# Minibinder variants against a Chloroflexota 3'-5' exonuclease

The target was a 3'-5' exonuclease from Chloroflexota, possibly a single domain of it.

Target sequence: MRTSTSLSAFKQMIRQGEFVVLDTETTGLQRGEIVQIAIVDAQDQVLLDTLVKPVNPIPYEVVRIHGITDAHVANAPTWGDITAQVETILHDRDVVVYNAVFDRKMMHQSAAALRLPKTDWKTFSRWWCAMEAYAEEFAGSRGGGWGRPRFHKLGNAARHYGIPVVGAHNALGDARMTLAVVQAMARGPRRT

Starting binder sequence: DDEEFEEEIDENFDDLSELAFRAQFAINDFQDARDEARRRRGRRGSREAERLFRRARRRASRLIDRLLRDYGDEFTPQERRHLRYQKNVLR

Computed backbone of the complex, before any changes:
Amino acid sequence: MRTSTSLSAFKQMIRQGEFVVLDTETTGLQRGEIVQIAIVDAQDQVLLDTLVKPVNPIPYEVVRIHGITDAHVANAPTWGDITAQVETILHDRDVVVYNAVFDRKMMHQSAAALRLPKTDWKTFSRWWCAMEAYAEEFAGSRGGGWGRPRFHKLGNAARHYGIPVVGAHNALGDARMTLAVVQAMARGPRRT
Amino acid sequence: DDEEFEEEIDENFDDLSELAFRAQFAINDFQDARDEARRRRGRRGSREAERLFRRARRRASRLIDRLLRDYGDEFTPQERRHLRYQKNVLR
Repeated sequence: MRTSTSLSAFKQMIRQGEFVVLDTETTGLQRGEIVQIAIVDAQDQVLLDTLVKPVNPIPYEVVRIHGITDAHVANAPTWGDITAQVETILHDRDVVVYNAVFDRKMMHQSAAALRLPKTDWKTFSRWWCAMEAYAEEFAGSRGGGWGRPRFHKLGNAARHYGIPVVGAHNALGDARMTLAVVQAMARGPRRT
Repeated sequence: DDEEFEEEIDENFDDLSELAFRAQFAINDFQDARDEARRRRGRRGSREAERLFRRARRRASRLIDRLLRDYGDEFTPQERRHLRYQKNVLR
């Protein structure tokens, strides 16, 4: 079940260079809503970088982490205001996220908080979880060397490849860090 | 064993994001407990290491089952296959 075919397909997709990287900041884990979203392409061109006005107030606990206050988002577009733009960017694309299920859930919850129709994001695009791909790469190659995957934080993955961990907890900074990690992974030595 | 306690802890998670993070940590804890049980095989503390390994296995398995049961429709087919693979590795 754990196969080099899956990791090989991921690396081939990265080398083709037609994917986008998506990252979000939110009001938190529990019933979270997006407060910032960034999307970059494989050439590090910014396709979207915007604050988002949530329905519910941003808890201080998360303000301390990402620095985004209710004042910062007071005049930002809502998720509903940007949904069409996000759909245009993501349509039929390979979408890379460091923890893909999390960000998709946040997109769904942001729409639900506004009582908007559900977009089935998981079928709208081809989603790739960089966290899972890195876990497989770090554990080694398929065959005699395949280890059992562990999950690693983005900063630890970045540090592994010598990528500076700067601008953490900023959607654009984290999207760019994810881009650098997956490109380094696709260039890395093969373990066989 | 502490099945009632473990079930109570697992059943207090209502949100996909929290459950997913708990499952990720539990899988990592399982890997650590298995490695420790392997290192202690035939040595002092082997029975306790084995007990902790079995407990970590049950907890990780239950969290993966909860993800698939309560939130299966939030995953792609590939993501569901990965969760089932991870559960199979626990055996």

All structures and effects on binding described here were computed from models of the complex, not measured.

## Glutamate at 38

With glutamate in place of Arg38, in the binder's second helix, predicted affinity was higher than for the starting design. Arg38 had held a positive charge close to target Arg148, whereas glutamate formed a salt bridge with it. Turning repulsion into attraction probably explained the gain, and binder Gln24 and Gln31 also picked up contacts with target Asn99 and Arg150, respectively. This variant became the template.

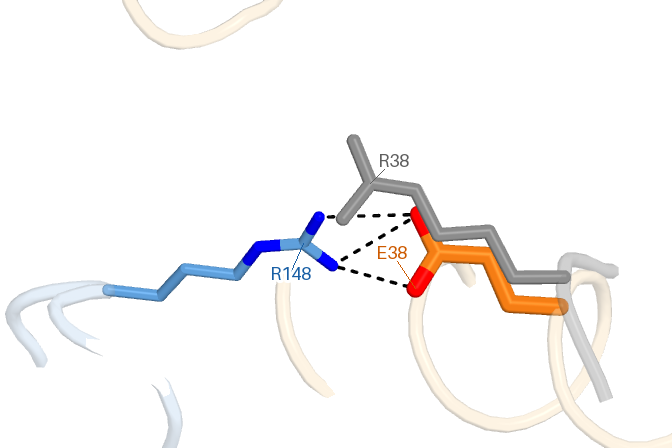
Glutamate (orange) in place of Arg38 (gray), with target Arg148 (blue). Dashes in these pictures mark polar contacts in a single prediction; the description keeps to bonds found in a majority of the models.

## Isoleucine at 28, lysine at 82

Isoleucine in place of Asn28 and lysine in place of His82 were predicted to weaken binding greatly. In the template, Asn28 hydrogen-bonded to the backbone of target Phe151, and His82, in the fourth helix, lay against target Glu132. The variant could not be placed reliably. Isoleucine's side chain cannot make that hydrogen bond, but either mutation could have been responsible.

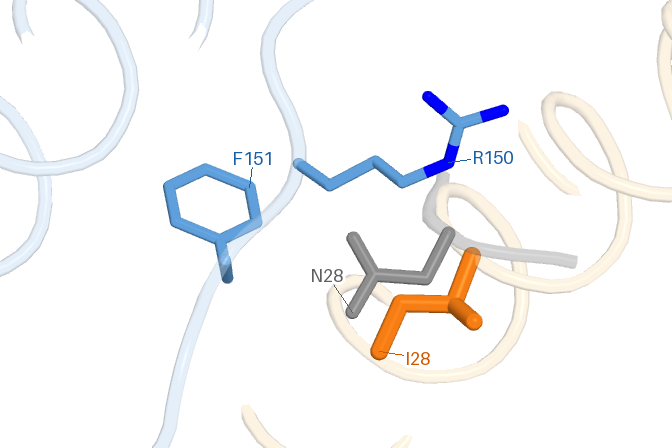
Isoleucine in place of Asn28, overlaid on the template's pose, with target Arg150 and Phe151.

## Valine at 16, methionine at 27, leucine at 81

A variant with valine in place of Leu16, methionine in place of Ile27 and leucine in place of Arg81 came out far behind in the prediction. Leu16 had rested against target Val101 and Lys105, and Ile27 against target Phe151, while Arg81 had no steady partner. No dependable binding position emerged, perhaps because the two hydrophobic contacts on the second helix were sensitive to side-chain shape.

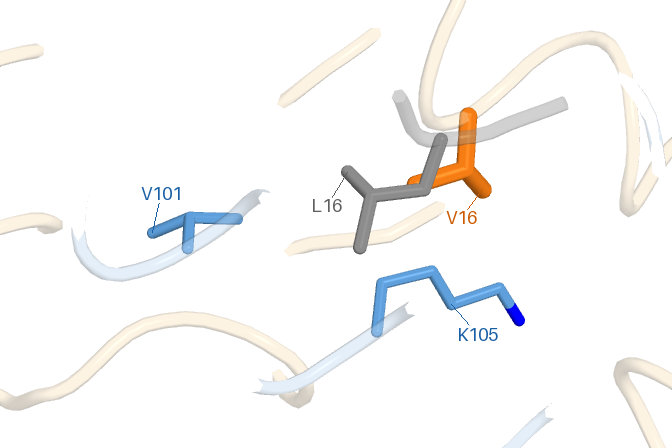
Valine in place of Leu16, overlaid on the template's pose, with target Val101 and Lys105.

## Glutamate at 31, histidine at 85

Predicted affinity decreased sharply with glutamate in place of Gln31 and histidine in place of Tyr85. Gln31 had lain along target Arg148 and Arg150, whereas Tyr85 only grazed target Glu136 and Pro149. The new complex was too uncertain to show what either replacement did.

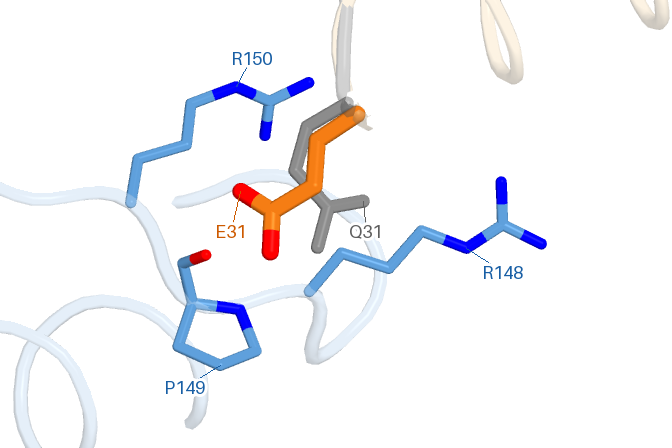
Glutamate in place of Gln31, overlaid on the template's pose, with target Arg148, Pro149 and Arg150.

## Leucine at 79

Leucine in place of Glu79, in the fourth helix, was predicted to be very damaging. Glu79 had formed a salt bridge with target Arg104, and the variant had no well-defined position on the target. Leucine cannot pair with a charge, which suggested that this bridge was an important anchor.

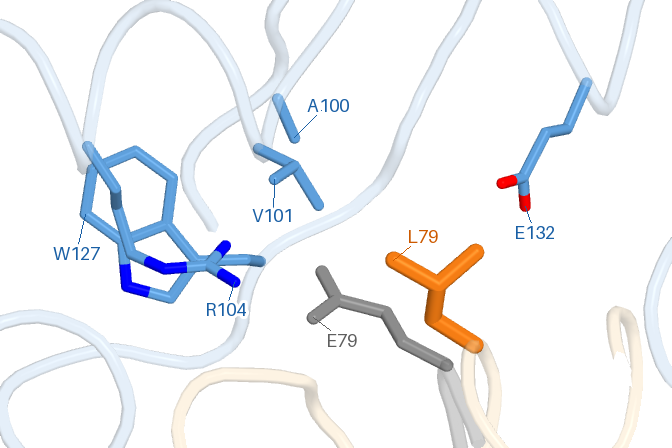
Leucine in place of Glu79, overlaid on the template's pose, with target Val101, Arg104 and Glu132.

## Tyrosine at 24, glutamine at 28, methionine at 82

Together, tyrosine in place of Gln24, glutamine in place of Asn28 and methionine in place of His82 came out behind in the prediction. Gln24 and Asn28 had both contacted target Phe151, and His82 target Glu132. The binder now sat elsewhere: Tyr24 met target Ile163, Pro164 and Ala180, Gln28 hydrogen-bonded to target Arg187 and Arg190, and Met82 had no lasting contact. The new site apparently did not make up for the old one.

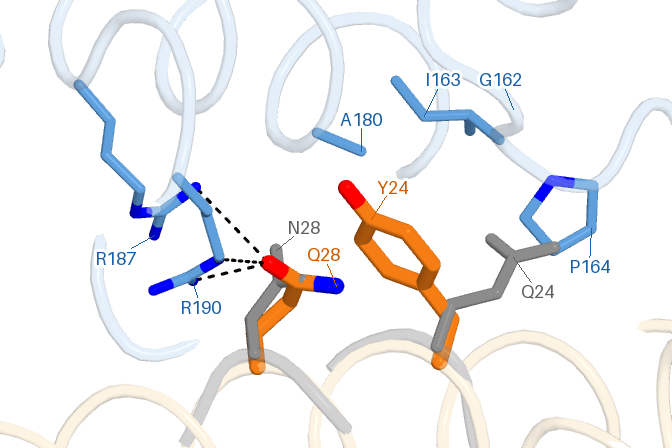
Tyrosine in place of Gln24 and glutamine in place of Asn28, with the template overlaid on the variant's pose near target Ile163, Pro164, Arg187 and Arg190.

## Serine at 16, tryptophan at 75

Predicted affinity was much lower with serine in place of Leu16 and tryptophan in place of Phe75. Leu16 and Phe75, the latter in the loop before the fourth helix, had both touched target Val101. Serine may have covered too little of this patch, or tryptophan crowded it, but the model gave no trustworthy arrangement to inspect.

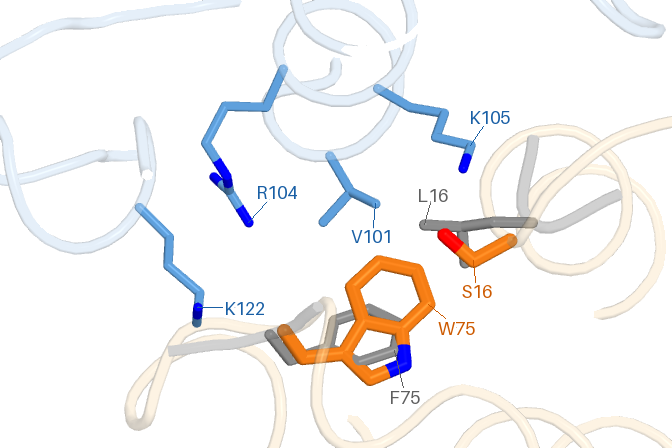
Serine in place of Leu16 and tryptophan in place of Phe75, overlaid on the template's pose, with target Val101, Arg104, Lys105 and Lys122.

## Glutamate at 31

On its own, glutamate in place of Gln31 was predicted to weaken binding severely, again leaving the binder's position unresolved. This mutation was therefore sufficient for a large loss without histidine at 85. The contacts did not explain why, since an acid might have been expected to suit target Arg148 and Arg150.

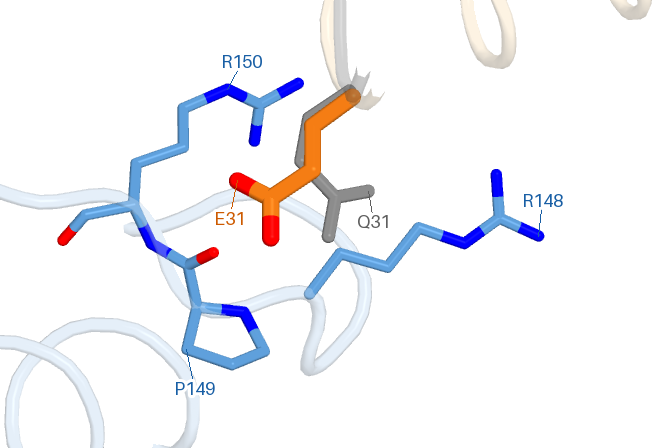
Glutamate in place of Gln31, overlaid on the template's pose, with target Arg148, Pro149 and Arg150.

## Aspartate at 74, glutamate at 75, proline at 79

The combination of aspartate in place of Glu74, glutamate in place of Phe75 and proline in place of Glu79 was predicted to be highly damaging. The Glu74 backbone and Glu79 side chain had engaged target Arg104, and Phe75 had covered target Val101. No reliable complex was obtained. A lost salt bridge, a charge on a hydrophobic patch and proline in a helix were all plausible causes.

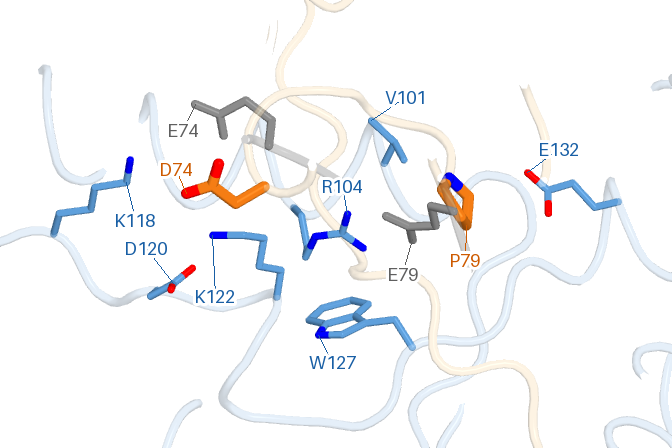
Proline in place of Glu79 and aspartate in place of Glu74, overlaid on the template's pose, with target Val101, Arg104 and Lys122.

## Asparagine at 74

Asparagine in place of Glu74, at the end of the third helix, came out far behind in the prediction. The binder's placement became uncertain, although Glu74 had bonded to target Arg104 through its backbone, which asparagine could also supply. The negative charge may have mattered near this basic part of the target.

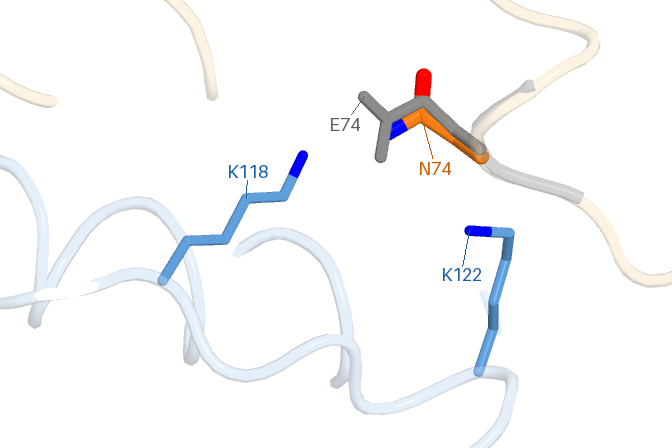
Asparagine in place of Glu74, overlaid on the template's pose, with target Lys118 and Lys122.

## Arginine at 24, aspartate at 74

Arginine in place of Gln24 and aspartate in place of Glu74 were predicted to strengthen binding greatly. Arg24 kept glutamine's contacts with target Met131 and Phe151 but lacked its hydrogen bond to target Asn99, and Asp74 kept the backbone bond to target Arg104. Elsewhere, binder His82 gained a hydrogen bond to target Glu136 and contact with target Phe151. Better seating of the fourth helix may have contributed, though neither mutation could be credited alone. This variant became the template.

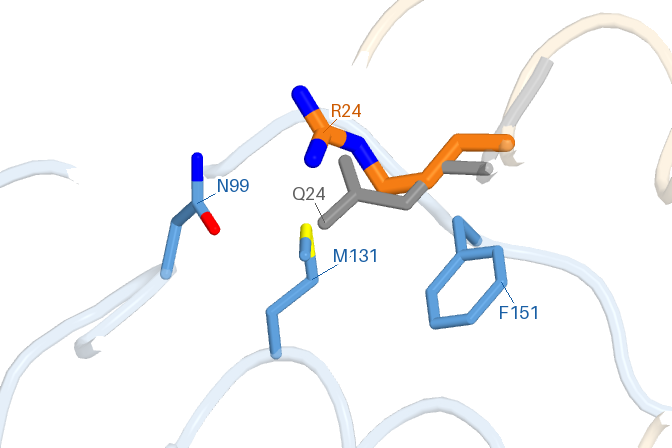
Arginine in place of Gln24, with target Asn99, Met131 and Phe151.

## Phenylalanine at 31 and 38, asparagine at 74

With phenylalanine in place of both Gln31 and Glu38, and asparagine in place of Asp74, predicted affinity decreased steeply. The binder adopted a different pose. Where Gln31 had engaged target Arg148, Pro149 and Arg150, Phe31 reached only Arg150. Phe38 and Asn74 had no steady partners, so the salt bridge to target Arg148 and the bond to target Arg104 were also gone.

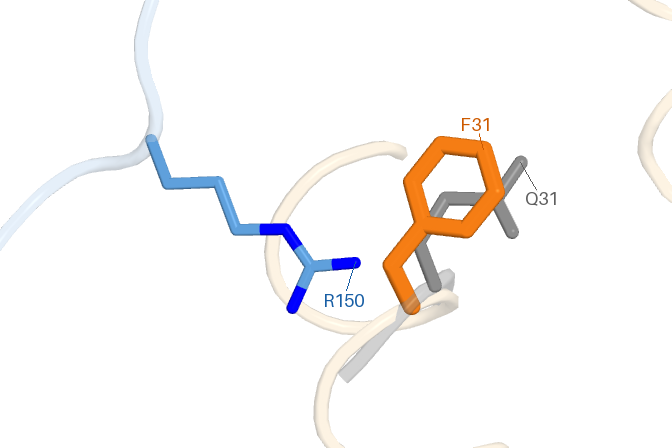
Phenylalanine in place of Gln31, with the template overlaid on the variant's pose near target Arg150.

## Valine at 27, glutamate at 74, phenylalanine at 89

A variant with valine in place of Ile27, glutamate in place of Asp74 and phenylalanine in place of Val89 came out ahead in the prediction. Val27 still touched target Phe151, and Glu74 retained the backbone bond to target Arg104. Phe89 kept valine's contact with target Pro149 and extended to Gly147 in the same loop. Binder Tyr85 gained contact with target Glu136, while binder Gln31 lost its backbone bond to target Arg150. The larger side chain at 89 may have helped, but its effect was not isolated. All three mutations entered the template.

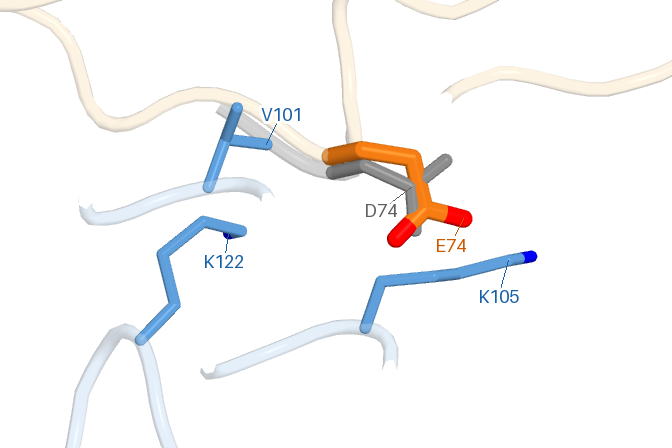
Glutamate in place of Asp74, with target Val101, Lys105 and Lys122.

## Proline at 74

Proline in place of Glu74 gave a much lower predicted affinity. The backbone bond to target Arg104 survived, but the binder shifted. Its Ser17, Val27 and Gln31 lost contact with target Leu29, Phe151 and Arg150, respectively, while its Arg24 gained bonds to target Asn99 and Glu132. As with asparagine, loss of the charge was a possible cause, perhaps compounded by proline's rigidity.

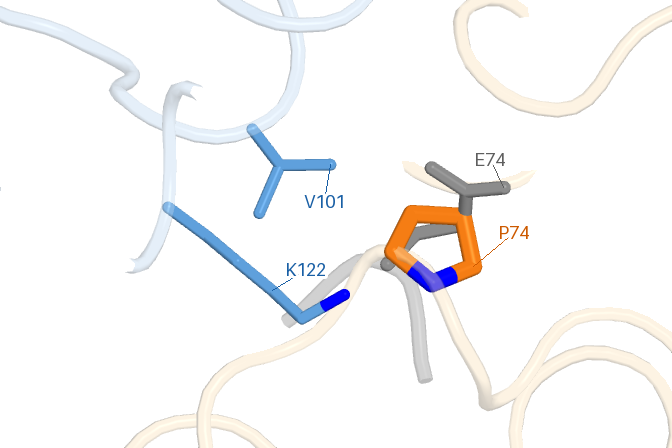
Proline in place of Glu74, with target Val101 and Lys122.

## Asparagine at 81

Asparagine in place of Arg81 was predicted to be tolerated, with about the same affinity. Neither residue made steady contact with the target from this fourth-helix position, which probably explained the indifference. The template kept Arg81.

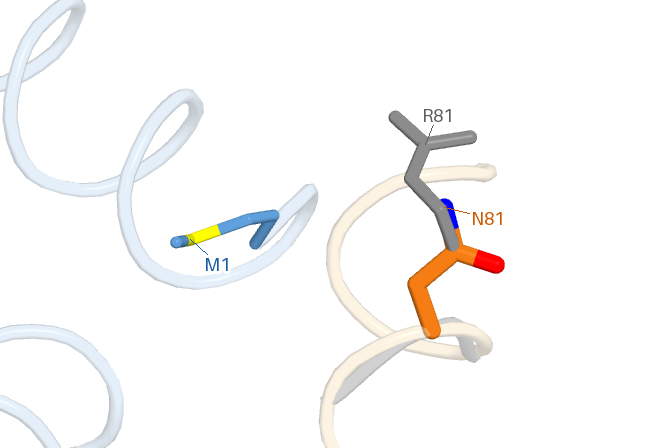
Asparagine in place of Arg81, with target Met1.

## Isoleucine at 73

Predicted affinity was essentially unchanged with isoleucine in place of Asp73, in the third helix. A backbone hydrogen bond to target Lys122 gave way to a glancing contact, while binder Gln78 came to rest against target Trp128, possibly in compensation. The mutation was not carried forward.

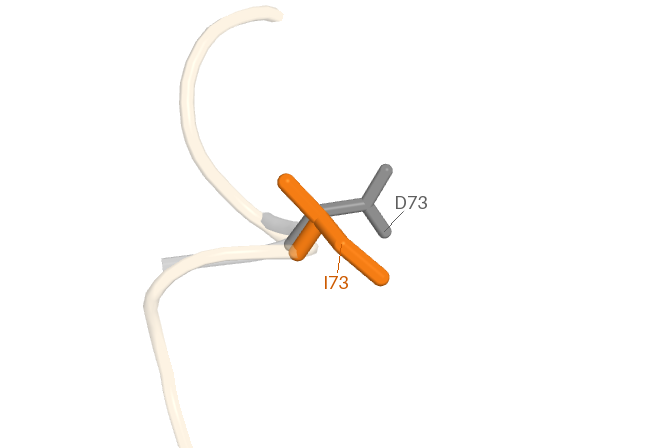
Isoleucine in place of Asp73, with no target residue near enough to be drawn.

## Leucine at 79, histidine at 81

Leucine in place of Glu79 with histidine in place of Arg81 was predicted to weaken binding greatly, and the variant found no clear site. Glu79 had bridged to target Arg104 and touched target Glu132, while Arg81 had no regular partner. Leucine was the likelier cause, given its effect alone in an earlier template.

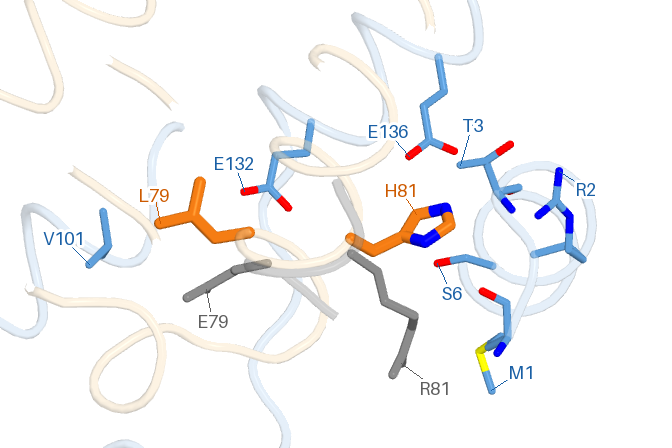
Leucine in place of Glu79 and histidine in place of Arg81, overlaid on the template's pose, with target residues including Val101, Glu132 and Glu136.

## The final design and what the target wants

The best design was the last template, which came out far ahead of the start in the prediction. It carried arginine in place of Gln24, valine in place of Ile27, glutamate in place of Arg38 and phenylalanine in place of Val89.

Final binder sequence: DDEEFEEEIDENFDDLSELAFRARFAVNDFQDARDEAERRRGRRGSREAERLFRRARRRASRLIDRLLRDYGDEFTPQERRHLRYQKNFLR

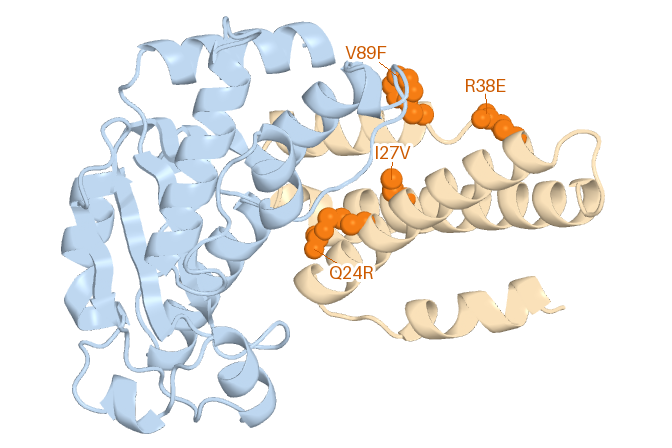
The final complex, with the target pale blue, the binder pale orange and side chains that differ from the start as orange spheres.

The predictions favored a binder that held the target loop from Gly147 to Phe151 with its second and fourth helices. Acids at binder positions 32, 35 and 38 paired with the loop's arginines, while the neutral amides Asn28 and Gln31 hydrogen-bonded to its backbone. Binder Arg24, Val27 and His82 gathered around target Phe151, and an aromatic ring at 89 covered target Gly147 and Pro149, although these positions and 28 were only varied in combinations.

Around target Val101 and Arg104, the predictions favored glutamate at binder position 79, an acid at 74 and, on less direct evidence, the hydrophobic Leu16 and Phe75. Positions 73 and 81 each tolerated the one mutation tried there alone. The clearest choices to avoid were arginine at 38, glutamate at 31, leucine at 79, and asparagine or proline at 74.